Editing a minibinder against a plant CTLH domain-containing protein

The target was a CTLH domain-containing protein from Mesangiospermae, or possibly one domain of it: MSSLSRELVFLILQFLEEEKFKESVHKLEKESGFYFNMKYFEEKVQAGEWDEVEKYLTGFTKVDDNRYSMKIFFEIRKQKYLEALDRQDKAKAVEILVSDLKVFSTFNEELYKEITQLLTLGNFRYP

The starting design was a three-helix minibinder of 63 residues: MPSRAEVFQLLVAGLLLEAASDDGSSPERRERRRVLARAVSPESDPDDDVIEEAERLLDRFFD

In silico complex, binder last:
């Protein structure tokens, strides 16, 4: 990877942004890995767009790269689960728990059990 | 349930620790860590106090 390639990606990002190709801007950010757009990242976190937050991050780190990457993706998936519980969408919460969060149970089984038990609390609130 | 602002703080702490780590990976992964480092700490490298605080924020998962 050369400094010329990085400079060219900067110019292309400027062009795409000026032409209002917003989705292309962020896809090129993710695919090139040359620019992490903190403003875009924060915007998606604040909007609760957890799938996009995770997809964007995959251009810069992977869940199994190291313990910090693993913690980052855990916190995203945990928040997605908690928000599903908060809106009383139990089907989605169970889906997140068994598909996205299960992989983390090998690192902290007790925490995974605590997270699972939150499904039970939601049941008590709506007999 | 944490607020989304609190989650953002946790994620930034994780990115800071990722950027500060040295795992000896490929040149591509090291370059991506430099990209993250500039995004989370554009003025200077974080000092040991900032790293320790970030680890405190993230430590519950791996206890």
């Amino acid at each position: 990877m050369s400094s010329l390639s990085r400079e060219l990606v900067f110019l292309i990002l400027q062009f795409l942004e000026e032409e209002k190709f917003k989705e292309s801007v962020h896809k090129l950010e993710k695919e090139s890995g040359f620019y992490f757009n903190m403003k875009y990242f924060e915007e998606k976190v604040q909007a609760g767009e957890w799938d996009e937050v995770e997809k964007y991050l995959t251009g810069f780190t992977k869940v199994d790269d190291n313990r910090y990457s693993m913690k980052i993706f855990f916190e995203i998936r945990k928040q997605k689960y908690l928000e599903a519980l908060d809106r009383q969408d139990k089907a989605k919460a169970v889906e997140i728990l068994v598909s996205d969060l299960k992989v983390f149970s090998t690192f902290n089984e007790e925490l995974y059990k605590e997270i699972t038990q939150l499904l039970t609390l939601g049941n008590f609130r709506y007999p | 349930m944490p607020s989304r602002a609190e989650v953002f703080q946790l994620l930034v702490a994780g990115l800071l620790l990722e950027a500060a780590s040295d795992d000896g990976s490929s040149p591509e992964r090291r370059e991506r860590r430099r990209v993250l480092a500039r995004a989370v700490s554009p003025e200077s490298d974080p000092d040991d106090d900032v790293i320790e605080e970030a680890e405190r924020l993230l430590d519950r998962f791996f206890d």

The binder's first helix lay along a nonpolar surface formed by target F36, M38, F41, V45, W50, I72 and I76. Its second helix covered target F34, Y35 and F60, and its third rested against target K71 and F74. All structures and binding effects here came from model predictions, and experiments might show otherwise. Below, residues belong to the binder unless assigned to the target.

Mutant 1 combined R4E and R32M. R4, in helix 1, formed a salt bridge with target E83, hydrogen-bonded to the target backbone at Q46 and A47, and lay against target W50. R32, in helix 2, bonded to the target backbone at S32 and G59. The pair was predicted to be strongly deleterious and was dropped. The mutant could not be placed reliably on the target. Charge reversal beside target E83 was a plausible cause, though methionine also lacks arginine's hydrogen-bond donors.

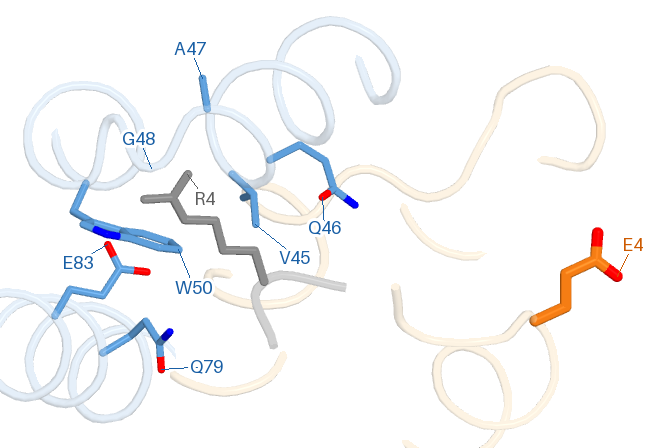
R4E laid onto the earlier pose, with the old side chain gray, the new one orange, and target residues including Q46, W50 and E83 blue. The close-ups each come from a single predicted structure, whose polar contacts are dashed; a bond that most other predictions lack is treated as absent in the text.

Mutant 2 carried V40K in helix 2, where valine grazed target M38. Predicted affinity was lower, so valine stayed. Lysine made equally little contact, while E18 lost hydrogen bonds to target T61 and S69, suggesting an indirect cost.

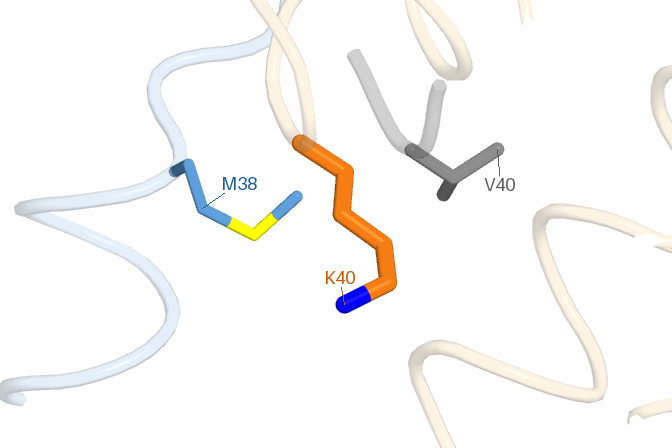
V40K beside target M38.

Mutant 3 paired M1N with F8L. The terminal M1 touched target L82, E83 and D86, and F8, in helix 1, covered target M38, F41, E42 and V45. The pair was predicted to be neutral and was not kept. N1 found no lasting partner, while L8 retained all but target M38. Neither the methionine nor the ring appeared essential.

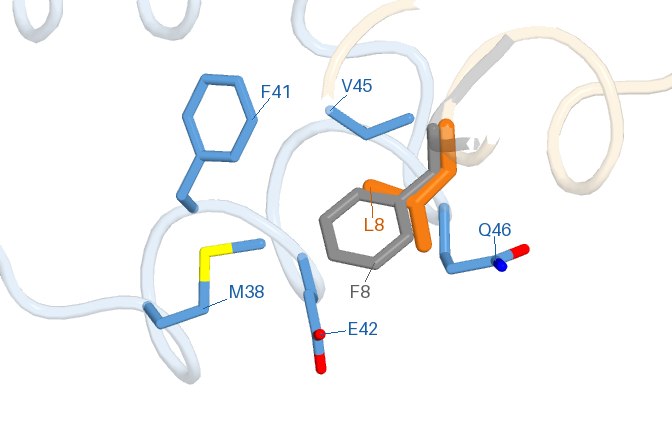
F8L among target M38, F41, E42 and V45.

Mutant 4 combined E18P and F62E. E18, in helix 1, hydrogen-bonded to target T61, N66 and S69, and F62, in helix 3, leaned on target K71. The combination was computed to be unfavorable and was discarded. Both new residues made only glancing contact, and S21 left target Y68. Lost hydrogen bonds, helix distortion by proline and lost aromatic packing could each have contributed.

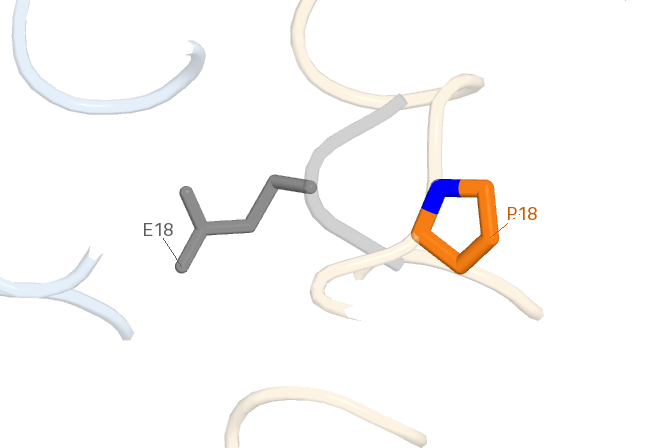
E18P with the old binder laid onto the new pose and no target residue near enough to draw.

Mutant 5 introduced L17E in helix 1, where leucine rested on target Y68. It was predicted to diminish binding greatly and was rejected. Glutamate still reached the tyrosine, but hydrogen bonds from E18 to target N66 and from R32 to target G59 disappeared. A carboxylate probably made a poor substitute for a nonpolar side chain against that ring.

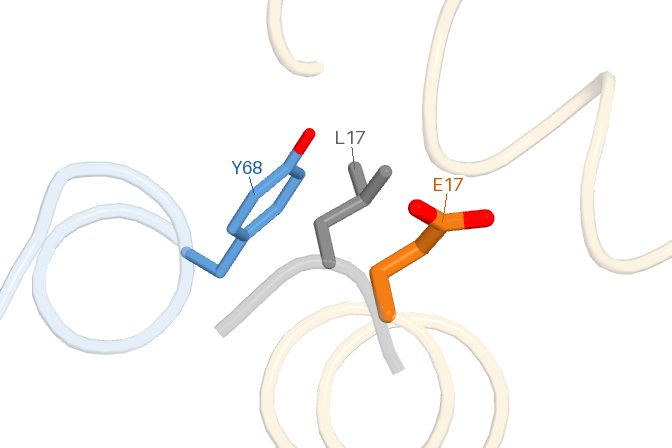
L17E beside target Y68.

Mutant 6 carried R4Q alone, replacing the arginine that engaged target E83, W50 and the nearby backbone. Predicted affinity was far lower, and arginine stayed. No trustworthy bound arrangement emerged. Even an uncharged polar replacement was therefore costly, suggesting that this site needed arginine's charge, reach or both.

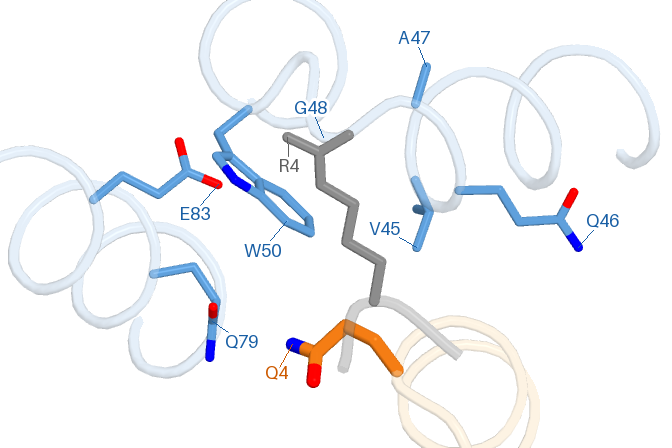
R4Q near target Q46, A47, W50 and E83.

Mutant 7 made two edits in helix 3, E55S and R60M. E55 brushed target Y68, and R60 had no consistent partner. The pair was predicted to be neutral and was set aside. S55 made no stable contact, while M60 settled against target R67, Y68 and K71. New contacts alone did not guarantee a gain.

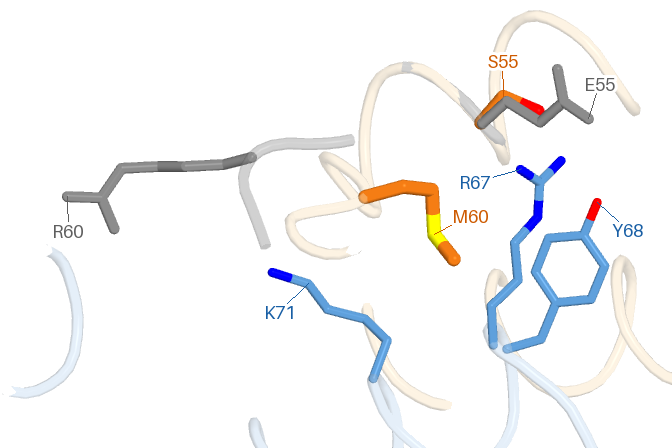
R60M and E55S near target R67, Y68 and K71, with the old binder laid onto the new pose.

Mutant 8 carried F8N, removing the ring that covered target M38, F41, E42 and V45. Predicted affinity was about the same, and F8 stayed. Asparagine still touched target V45 and hydrogen-bonded to target E42, while V12 picked up target M38. These contacts may have offset the missing ring.

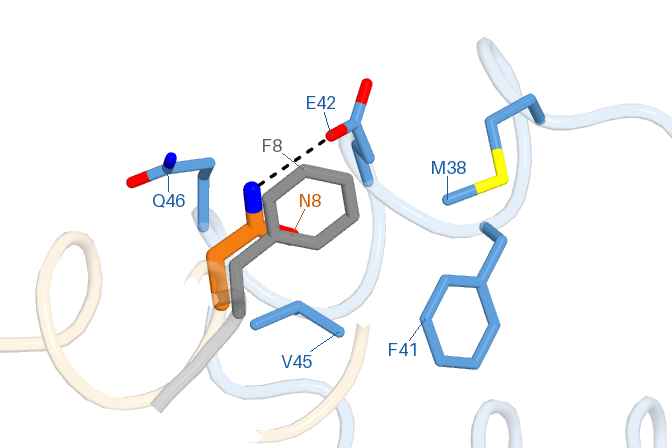
F8N among target M38, F41, E42 and V45.

Mutant 9 introduced L57Q in helix 3, where leucine had no regular contact with the target. It was predicted to be beneficial, and this mutant became the running best. Glutamine hydrogen-bonded to target K71, plausibly putting an idle position to use, although several contacts elsewhere also shifted.

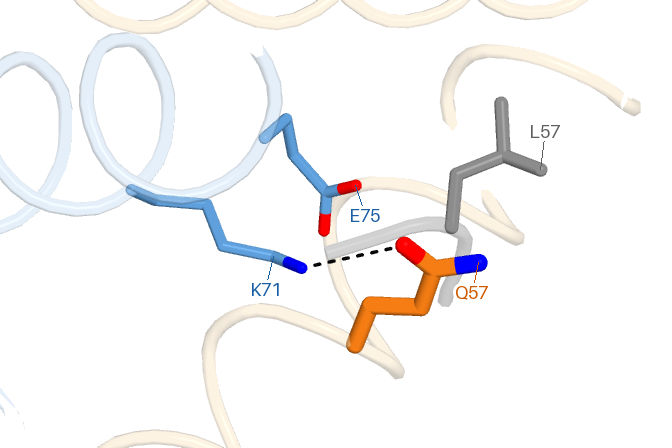
L57Q near target K71 and E75, with the old binder laid onto the new pose.

Mutant 10 added R4K and R38W. R4 bridged target E83 and the target backbone, while R38, in helix 2, skimmed target F34. The pair was computed to be unfavorable and was dropped. Lysine kept the salt bridge but lost the backbone hydrogen bonds, and W38 found no steady partner. Charge alone may have been insufficient at position 4, though R38W could have shared the blame.

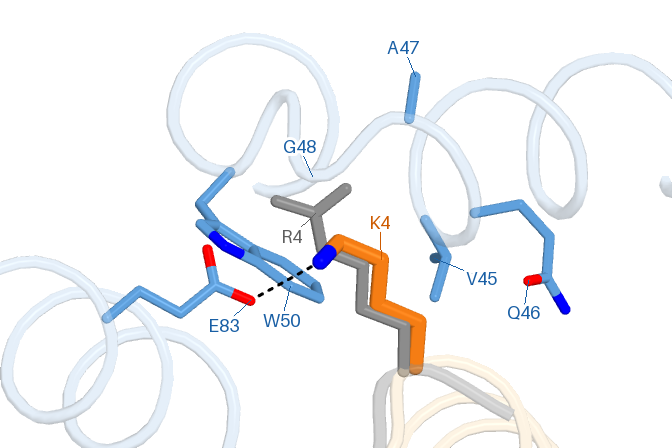
R4K near target Q46, A47, W50 and E83.

Mutant 11 combined F8Q and E31Q. F8 covered the patch around target F41, and E31, in helix 2, formed a salt bridge with target R6. Predicted affinity was lower, so neither edit was kept. Q8 hydrogen-bonded to target Q46 but left target M38 and F41, while Q31 traded the salt bridge for contact with target F10. The tolerance of F8N cast some suspicion on E31Q, but neither edit was isolated.

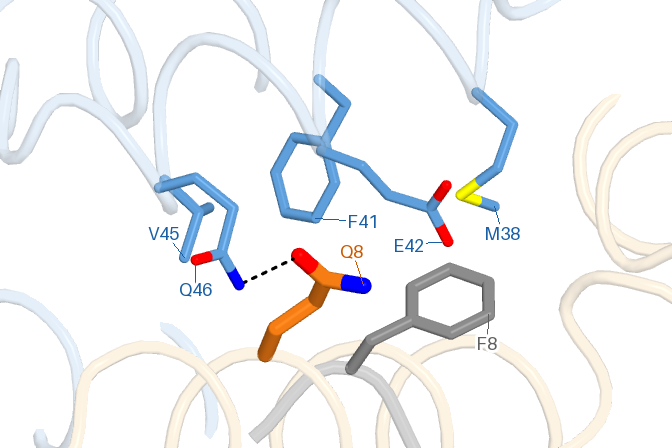
F8Q among target M38, F41, E42 and Q46.

Mutant 12 paired L15F with S44Y. L15, in helix 1, touched target F36 and I72, and the loop residue S44 just reached target M38. The pair was predicted to boost binding and joined L57Q in the running best. F15 kept leucine's partners and added target M38, F41 and L57. Y44 lay on target M38 and hydrogen-bonded to target E42. Fuller occupation of the nonpolar pocket, the new loop contacts or both could have explained the gain.

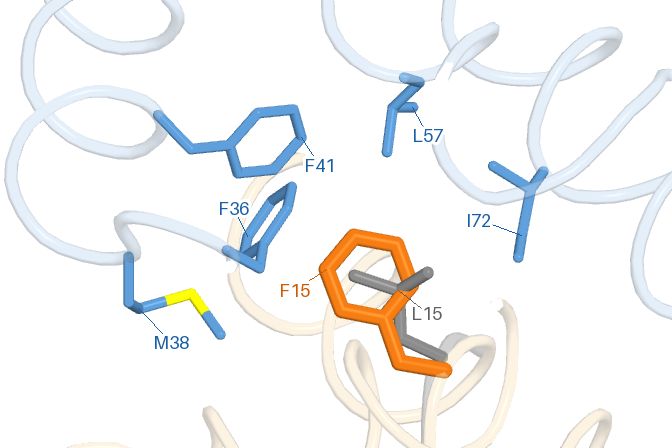
L15F among target F36, M38, F41, L57 and I72.

Mutant 13 carried R29G in helix 2. The arginine formed a salt bridge with target D65, touched target K62 and bonded to the backbone of target F60. The edit was predicted to be neutral and was not adopted. Glycine lost all these contacts, so they perhaps contributed little, as is common for polar interactions competing with water.

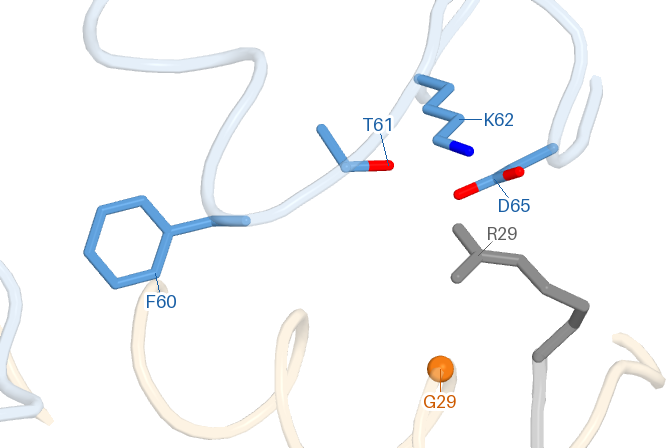
R29G near target F60, K62 and D65.

Mutant 14 combined M1F and F8L. M1 touched target L82, E83, D86 and Y126, and F8 still covered the patch around target F41. The pair was predicted to be deleterious and was discarded. F1 exchanged target E83 and Y126 for target Q79, F124 and R125, while L8 again lost target M38. Because F8L had been tolerated alongside M1N, the terminal ring was the likelier cause, although the running best had since changed.

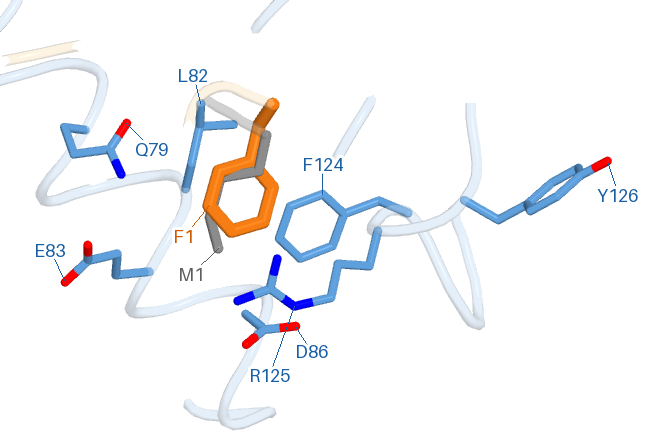
M1F near target L82, E83, D86, F124 and Y126.

Mutant 15 paired F15I with A39M. F15 occupied the nonpolar pocket, and A39, in helix 2, touched target F36. Predicted affinity was much lower, and both edits were dropped. I15 reached only target F41, while M39 touched target Y35 and F36. An underfilled pocket seemed likely, though crowding by methionine could not be excluded.

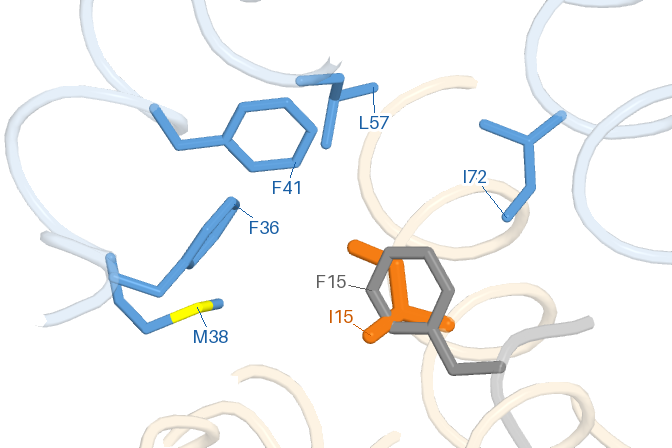
F15I among target F36, M38, F41, L57 and I72.

Mutant 16 combined V35R and Y44H. V35, in helix 2, nestled against target F34, Y35 and F60, while Y44 engaged target M38 and E42. The pair was computed to be highly unfavorable and was rejected. H44 preserved tyrosine's contacts, whereas R35 left target Y35 and F60 and formed a salt bridge with target E29. A long, charged side chain probably fitted this aromatic patch poorly, though it was not tested alone.

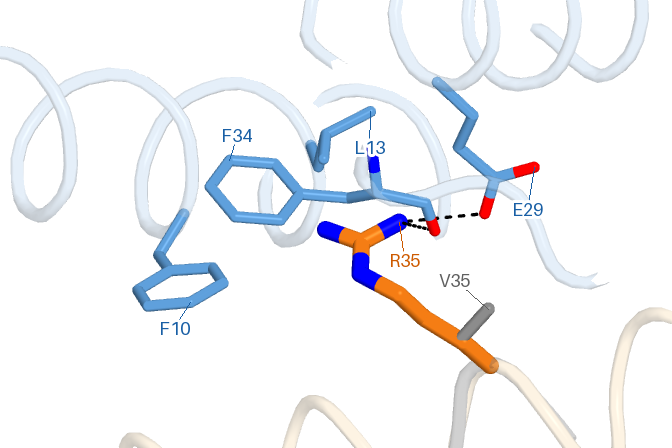
V35R near target F10, L13, E29 and F34, with the old binder laid onto the new pose.

Mutant 17 paired L10F with L58I. L10, in helix 1, had no stable target contact, and L58, in helix 3, touched target R67, Y68 and K71. Predicted affinity was higher, and both edits entered the running best. F10 reached target K71 and E75, while I58 kept target Y68 and K71. The ring's added packing was a plausible reason, but the two contributions were not separated.

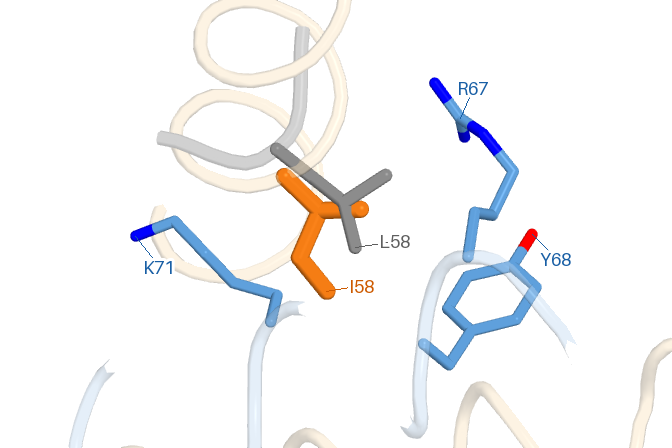
L58I beside target R67, Y68 and K71.

Mutant 18 carried V35T, where valine now touched target F34, Y35, F36 and F60. It was predicted to be neutral, and valine stayed. Threonine kept all but target F34 and hydrogen-bonded to the backbone of target G33. Its valine-like shape probably preserved a fit that arginine could not.

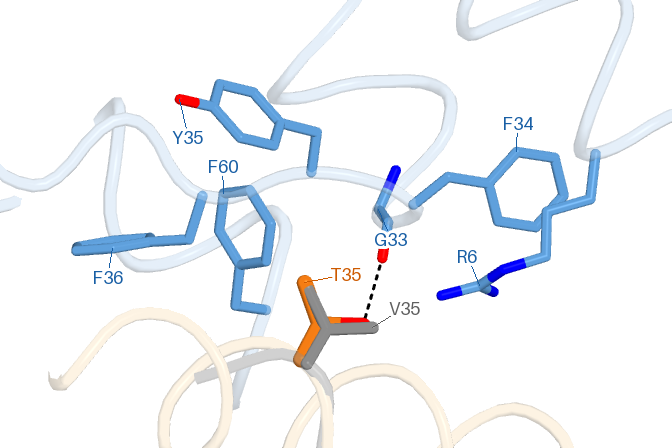
V35T among target G33, F34, Y35, F36 and F60.

The overall best was mutant 17, carrying L10F, L15F, S44Y, L57Q and L58I. Its interface was modelled with confidence, and its predicted affinity was far higher than that of the starting design. Its sequence was: MPSRAEVFQFLVAGFLLEAASDDGSSPERRERRRVLARAVSPEYDPDDDVIEEAERQIDRFFD

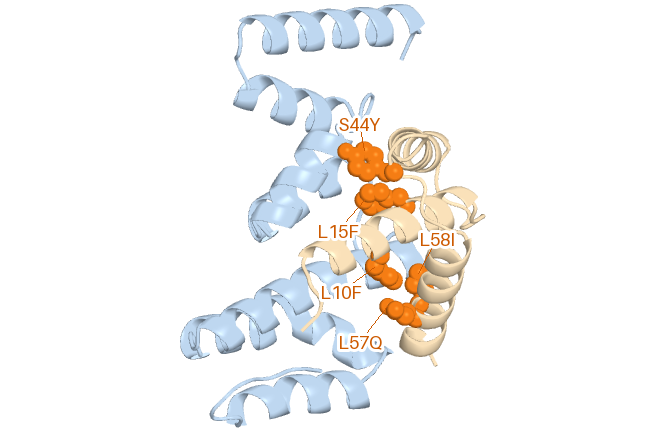
The final complex, with the target pale blue, the binder pale orange and the side chains that differ from the start as orange spheres.

The predictions favored a binder anchored through helix 1, with arginine at position 4 reaching both target E83 and the backbone near target Q46, and nonpolar leucine at 17 against target Y68. Paired edits suggested, less directly, a preference for phenylalanine at 15 in the pocket around target F36 and I72, hydrogen-bonding glutamate at 18, tyrosine at 44 beside target M38 and E42, and F10 with I58 around target K71. Position 35 suited a small, branched side chain. Glutamine was favored at 57, although its hydrogen bond was absent from the final interface. Positions 8 and 29 appeared more forgiving. The predictions argued against replacing R4 or introducing glutamate at 17 or lysine at 40, and more tentatively against proline at 18, isoleucine at 15, arginine at 35 and phenylalanine at 1.